# Changes to an antibody Fv against a bacterial DUF2442 domain-containing protein

Target, a bacterial DUF2442 domain-containing protein: MPVFIDVEYLQGWSLFVVLSDGTTGALDLTPWRTQPLFAALDSERRCARVFINRHHQLEWPAGCILSAHEVYHLIKPIDEREAFS

Starting Fv, numbered sequentially along each of VH and VL: VH: QVQLVESGGGVVRPGRSLRLSCAASGFFIGGRDFNWVRQAPGKGLEWVAYIGNDGNTKYYRDSVKGRFTISRDDSKNTLYLQMNSLRTEDTAVYYCARSPNPDKSSGTPHGGLIVWGLGTTVTVSS VL: DIVMTQSPLSLSVTPGEPASISCRSSQSLLDSDGDTLLDWYLQKPGHSPQLLIYLVSNQFSGVPDRFSGSGSGTEYTLKISRVEAEDVGVYYCMQSLQAPLTFGQGTKLEIK

The two are predicted to dock like this:
Amino acid sequence: MPVFIDVEYLQGWSLFVVLSDGTTGALDLTPWRTQPLFAALDSERRCARVFINRHHQLEWPAGCILSAHEVYHLIKPIDEREAFS
Amino acid sequence: QVQLVESGGGVVRPGRSLRLSCAASGFFIGGRDFNWVRQAPGKGLEWVAYIGNDGNTKYYRDSVKGRFTISRDDSKNTLYLQMNSLRTEDTAVYYCARSPNPDKSSGTPHGGLIVWGLGTTVTVSS
Amino acid sequence: DIVMTQSPLSLSVTPGEPASISCRSSQSLLDSDGDTLLDWYLQKPGHSPQLLIYLVSNQFSGVPDRFSGSGSGTEYTLKISRVEAEDVGVYYCMQSLQAPLTFGQGTKLEIK
Repeated sequence: MPVFIDVEYLQGWSLFVVLSDGTTGALDLTPWRTQPLFAALDSERRCARVFINRHHQLEWPAGCILSAHEVYHLIKPIDEREAFS
Repeated sequence: QVQLVESGGGVVRPGRSLRLSCAASGFFIGGRDFNWVRQAPGKGLEWVAYIGNDGNTKYYRDSVKGRFTISRDDSKNTLYLQMNSLRTEDTAVYYCARSPNPDKSSGTPHGGLIVWGLGTTVTVSS
Repeated sequence: DIVMTQSPLSLSVTPGEPASISCRSSQSLLDSDGDTLLDWYLQKPGHSPQLLIYLVSNQFSGVPDRFSGSGSGTEYTLKISRVEAEDVGVYYCMQSLQAPLTFGQGTKLEIK
């Protein structure tokens, strides 16, 4: 199973992600904003505070965690220069 | 392999200039923020400067304001630190470091220095 | 400027024993969203610093689970549950609440 190896905030509720299988793309977090376990992601500022934890998952300071397998099908392929140009 | 490699260090006399480069490989620097951090021989870490992802938001420690200029050239995937009017107290190993993109509403640098360069040595002596 | 004060500045630990490093800030590091902007770094001998713990207590990618962080307000602690030989180096806390970013003085950890 691929895991997250890099992440960077794009805008709004979207992140740029890099997976261990070479996948790069945009991840829209909007579907998780309505879930109770993700209530702490209540601003774009907090969304931007994502890190990759020791288990290679996305983690936010409030303890919200997403693994690659949970979101793999939602990643819209985009290369890194396209994402940040 | 995500990597930052500094270059341009050397031995110079006080009052001279040096330009440090920080070349990124394994990722595109666009959309990311960067800092320069230095370490004098036998001393701790000292933050020097910050540049935001737009290339316009910059902060400097007081002791280098007016003398140092941080910049970036995203087309060359490289960060720079222009150091003018060097003093002996600027002697240090200089690291560039990548930060996560900060909160859009904040104008201050943010921590989480997740990628550090290898360092380049600057020696300012008579 | 926010002053970061570490203690002890040096410690010598028997392999397999715990270690604890304290960091005190001159003001609260809590921001307006309720996040506390305190990180921990390790600089191994001859190497660049590396991030260990971000935002008080979150282990960064690749960091062993024996490293943990805690604290709030102005008092923070880094703990190593069982020190290994590879843990030698200098540990720094850093605040990122406001410019200038400031580090503690460093804590040198050695093996007995």

All structures and effects on binding described here are computed, not measured.

Round 1. VH N101S + VL G34R is predicted to improve binding over the starting design. In CDR-H3, the smaller serine keeps the backbone hydrogen bond to target E8 but gives up asparagine's contacts with target Y9. In CDR-L1, arginine adds a salt bridge to target D42, although it lies near the like charge of target R46. Their separate contributions are unknown, and both changes are carried forward.

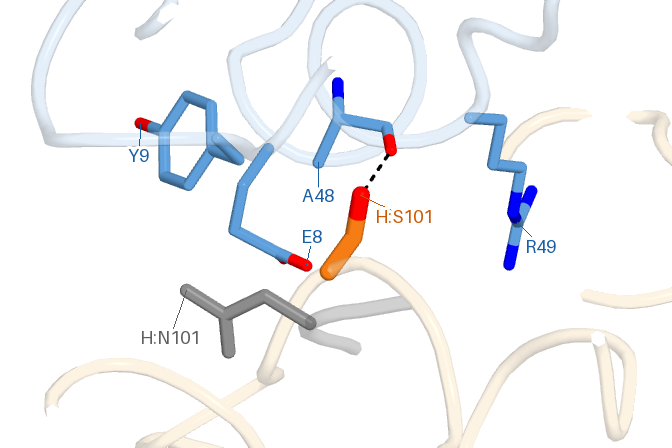
VH N101S beside target E8, Y9, A48 and R49, with the old side chain gray, the new one orange and target residues blue. These views use one predicted model apiece and draw its polar contacts as dashes; the text goes by what most predictions agree on, which may be fewer bonds.

Round 2. VH P102R + VL Q59E is predicted to strengthen binding relative to the best design so far. The CDR-L2 glutamate turns a hydrogen bond with target R54 into a salt bridge, while the CDR-H3 arginine only grazes target Y9. Charge pairing is a plausible explanation, though it is not tested alone. Both changes are kept.

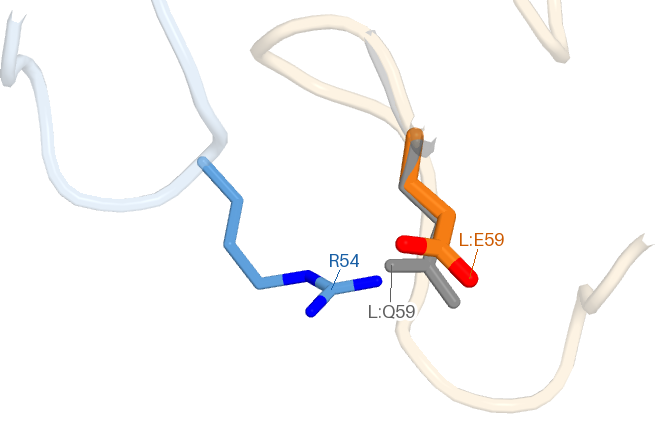
VL Q59E beside target R54.

Round 3. VH G30D + VL S61G is predicted to impair binding severely and is discarded. VL S61 had rested against target I52, with a hydrogen bond between their backbones, whereas VH G30 had scarcely reached target F84. The new complex cannot be modelled reliably, so its contacts offer no explanation. Glycine might loosen CDR-L2, or aspartate might be repelled by acidic target residues.

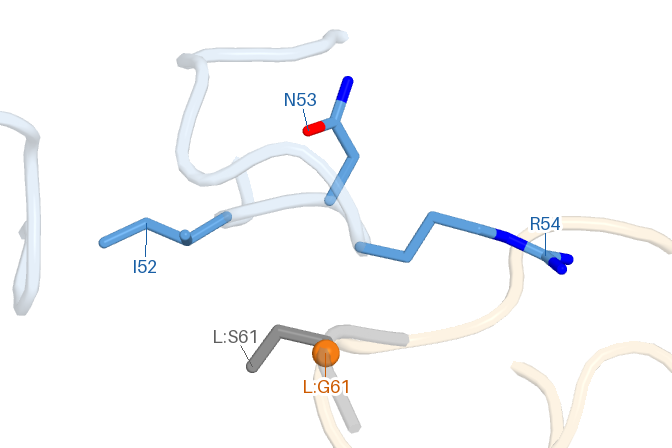
VL S61G with target I52, N53 and R54.

Round 4. VH F27W + VL F60Y leaves predicted binding about the same and is not adopted. Tryptophan in CDR-H1 stays at the margin of target E80, and tyrosine lies against target F51 as phenylalanine did. Neither larger ring finds a new partner.

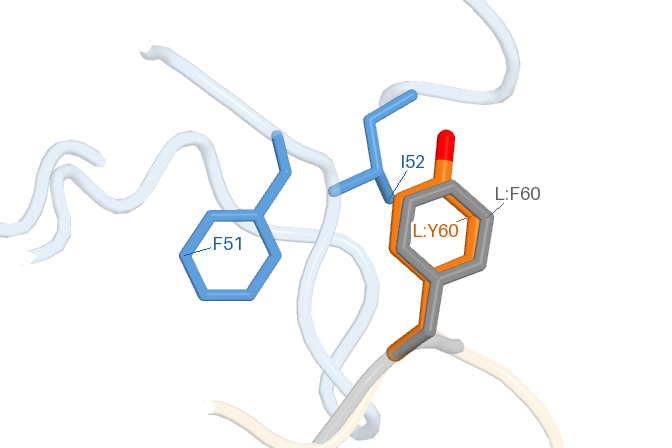
VL F60Y with target F51 and I52.

Round 5. With VL S32P + VL L37Y, the Fv is predicted to bind worse, so neither change is kept. Tyrosine gains packing and a hydrogen bond with target R49, but proline removes serine's hydrogen bond to target R45. Neighbouring VL D33 also loses contacts with target S43 and R46, suggesting a disturbed fit of CDR-L1.

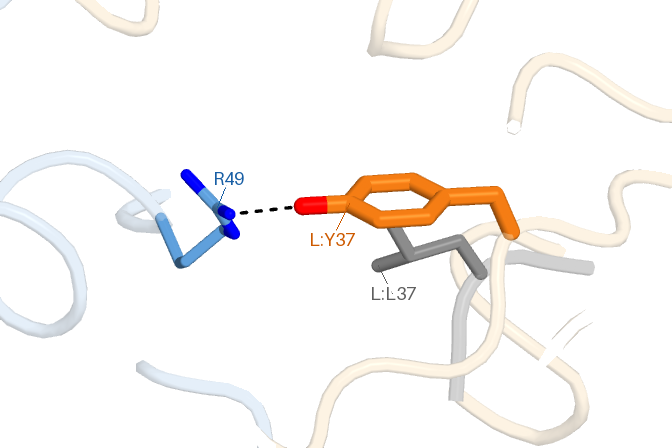
VL L37Y beside target R49.

Round 6. VL R34P + VL D35T is predicted to weaken binding and is set aside. Proline gives up the salt bridge to target D42, and threonine offers a hydrogen bond to target R49 where aspartate had paired with both target R46 and R49. VL D33 picks up a salt bridge to target R49, apparently too little to offset the lost charge pairs.

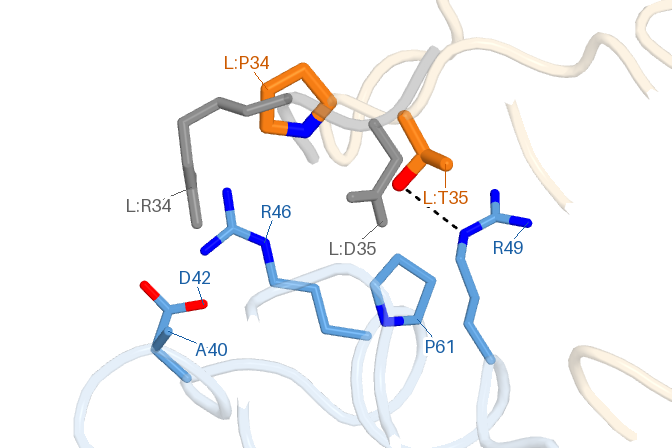
VL R34P + VL D35T with target A40, D42, R46, R49 and P61.

Round 7. VH F28Y + VH S101T makes little difference to predicted binding, and the best design so far stands. Tyrosine lies against target E80, R81 and F84 just as phenylalanine did, and threonine retains the backbone hydrogen bond to target E8. Both changes largely preserve the existing chemistry.

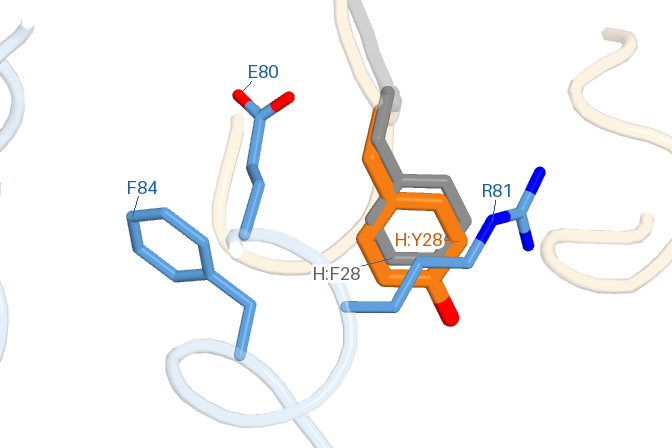
VH F28Y with target E80, R81 and F84.

Round 8. VL D35E is predicted to leave binding essentially unchanged and is not retained. The longer acid still forms salt bridges with target R46 and R49, which suggests that charge matters more here than exact length.

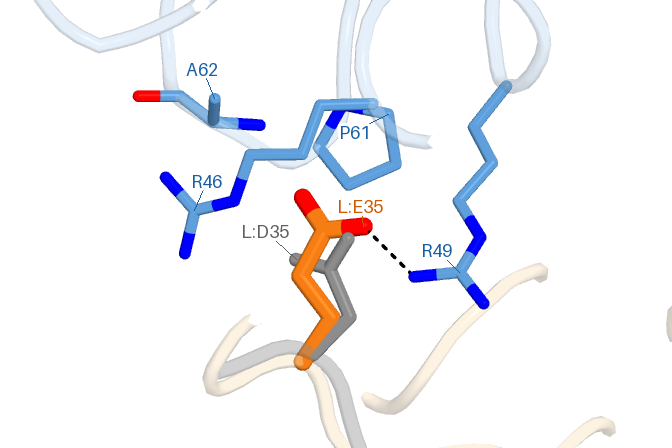
VL D35E with target R46, R49, P61 and A62.

Round 9. VL D31W + VL N58I is predicted to weaken binding greatly and is dropped. Aspartate had formed salt bridges with target R45 and R49, whereas tryptophan finds no lasting contact, and VL S32 and D33 lose their polar bonds to target R45. Isoleucine only brushes target F51 and P61, against which asparagine had packed. Either change, or both, could be responsible.

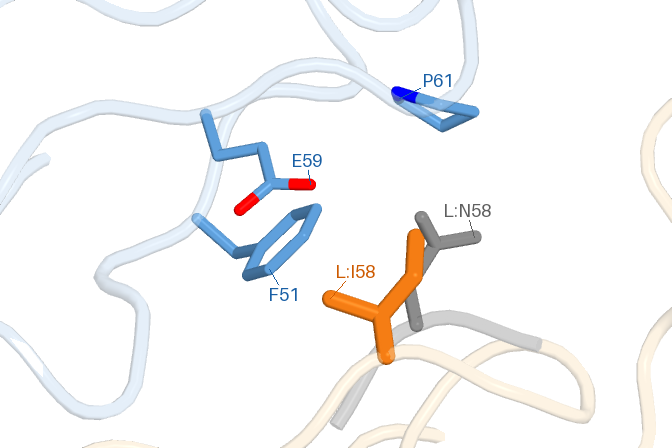
VL N58I with target F51, E59 and P61.

Round 10. VL D31N alone is predicted to impair binding, so aspartate stays. Asparagine has nearly the same shape but no charge, and the salt bridges to target R45 and R49 disappear. This single change points to the value of an acid facing the target's arginine cluster.

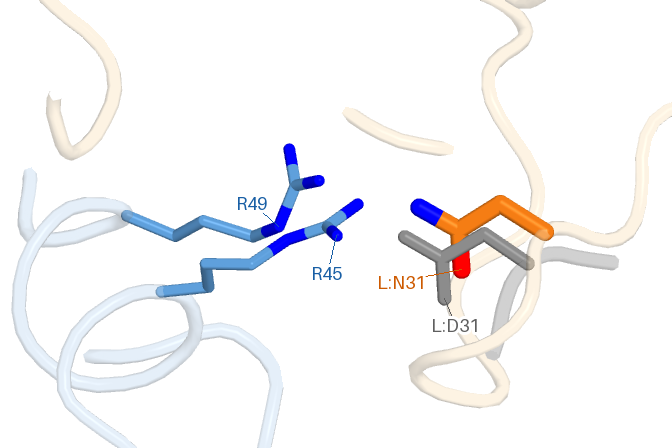
VL D31N with target R45 and R49.

Round 11. VH P100Q is predicted to strengthen binding and is carried forward. Proline made only glancing contact with target E8, while glutamine reaches from CDR-H3 to hydrogen-bond with the backbone of target V50 and rest against target F51. VH K104 also gains a salt bridge to target E8. These additions appear to outweigh losses in CDR-L1, including the bonds from VL D31 and S32 to target R45.

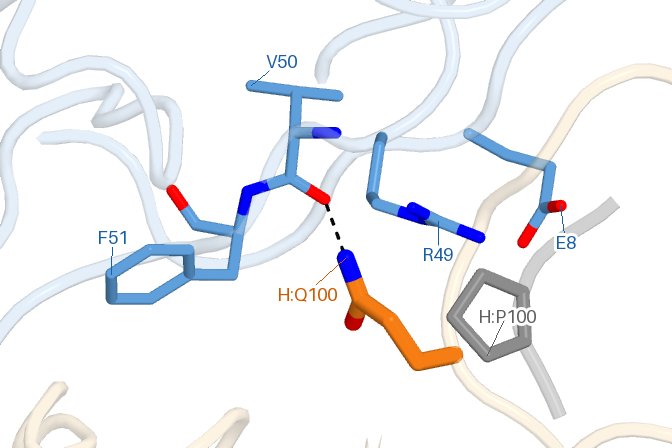
VH P100Q with target E8, R49, V50 and F51.

Round 12. The Fv carrying VH R32M + VL F60Y is predicted to bind worse than the best design so far and is rejected. Methionine still touches target E8 but cannot replace arginine's salt bridges to target D6, E8 and E80. Tyrosine keeps the contact with target F51 and was tolerated in round 4, making the lost positive charge the likelier, though unisolated, cause.

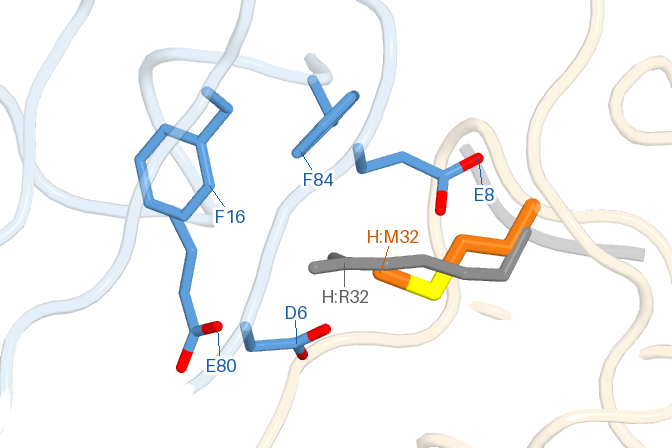
VH R32M with target D6, E8, F16, E80 and F84.

Round 13. Predicted binding holds roughly steady with VL N58W + VL E59F, and neither is adopted. Tryptophan extends the contact from target F51 to target E59, P61 and G63. Phenylalanine keeps the packing and backbone hydrogen bond with target R54 but loses the salt bridge, which framework residue VL D65 now supplies. Gains and losses may cancel.

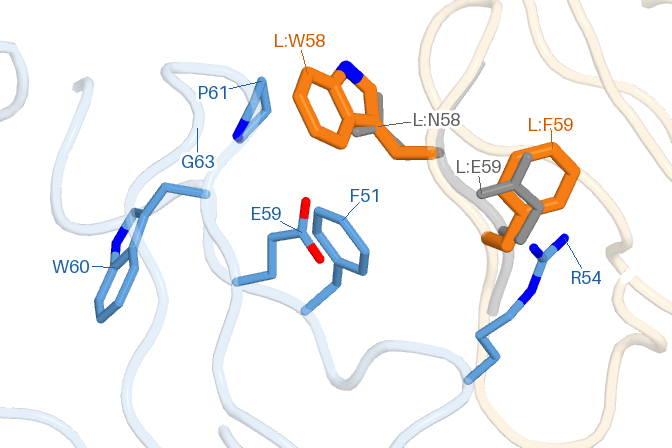
VL N58W + VL E59F with target F51, R54, E59, W60, P61 and G63.

Round 14. VH R98Q is predicted to impair binding sharply, and arginine is retained. The salt bridges to target D6 and E8 vanish, leaving glutamine without a stable partner. Nearby VH Q100 and S101 also lose contacts, so this arginine probably both pairs with the acidic strand and holds CDR-H3 in position on the target.

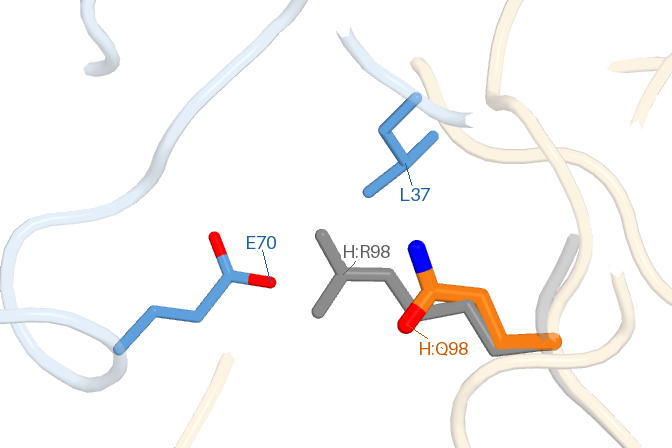
VH R98Q, with the old binder laid onto the new pose and target L37 and E70 drawn.

Round 15. VL D33E has no appreciable effect on predicted binding and is not kept. Glutamate preserves the salt bridge to target R45 and the backbone hydrogen bond to target R46. Its added hydrogen bond to target S43 brings no evident benefit.

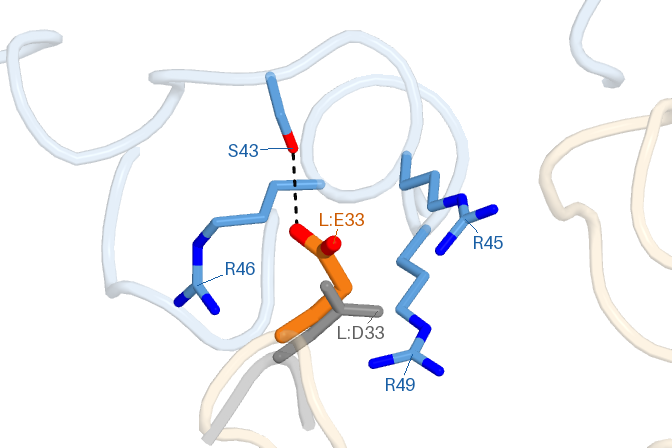
VL D33E with target S43, R45, R46 and R49.

Round 16. VH S101N + VH R102L is predicted to weaken binding and is discarded. Serine by now packs against target E8 and hydrogen-bonds to the backbone of target Y9 and A48, all of which asparagine merely skims. Leucine, like arginine before it, makes little contact, and VH K104 loses its salt bridge to target E8. Together with rounds 1 and 7, this suggests that a small hydroxyl side chain suits VH 101, although that position never changes alone.

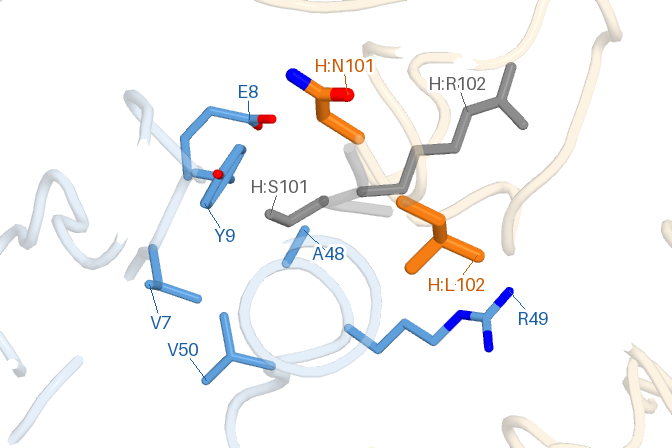
VH S101N + VH R102L with target V7, E8, Y9, A48, R49 and V50.

Round 17. With VL F60M, the Fv is predicted to bind about as well as the best design so far, which remains in place. Methionine covers target F51 as phenylalanine did, implying that a hydrophobic side chain can serve here without a ring.

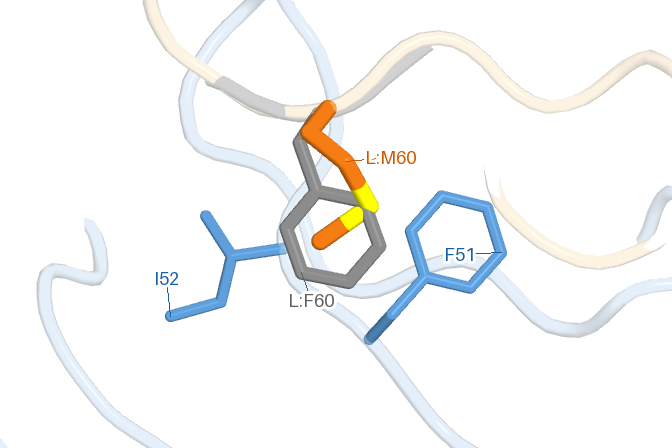
VL F60M with target F51 and I52.

The best design overall comes from round 11 and carries VH P100Q + VH N101S + VH P102R + VL G34R + VL Q59E. It is predicted to bind far better than the starting Fv, and its interface is modelled with confidence.

Final Fv: VH: QVQLVESGGGVVRPGRSLRLSCAASGFFIGGRDFNWVRQAPGKGLEWVAYIGNDGNTKYYRDSVKGRFTISRDDSKNTLYLQMNSLRTEDTAVYYCARSQSRDKSSGTPHGGLIVWGLGTTVTVSS VL: DIVMTQSPLSLSVTPGEPASISCRSSQSLLDSDRDTLLDWYLQKPGHSPQLLIYLVSNEFSGVPDRFSGSGSGTEYTLKISRVEAEDVGVYYCMQSLQAPLTFGQGTKLEIK

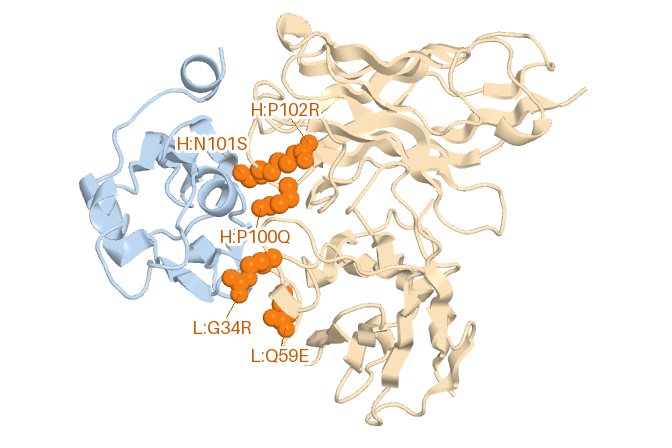
The whole final complex, with the target pale blue, the Fv pale orange and side chains that differ from the start shown as orange spheres.

The predictions favor a binder that complements two oppositely charged patches. The acidic strand bearing target D6 and E8 calls for arginine at VH 98 and probably at VH 32, supported by VH K104. The basic cluster of target R45, R46 and R49 calls for acids at VL 31, 33 and 35, alongside VH D103. Either aspartate or glutamate serves at VL 33 and 35.

Around these charges, the models favor hydrogen bonds to the target backbone from glutamine at VH 100 and, less certainly, serine at VH 101. Phenylalanine or tyrosine at VH 28 suits the helix bearing target F84, while phenylalanine, tyrosine or methionine at VL 60 covers target F51. VL E59 and S61 pair with the backbone of target I52 to R54, although the charge at VL 59 appears replaceable.

The predictions argue most clearly against neutralizing VH R98 or VL D31. Paired changes also caution against proline at VL 32 or 34, tryptophan at VL 31, and VH G30D + VL S61G. Extra aromatic bulk at VH 27 or VL 58 brings no predicted gain in the combinations tried.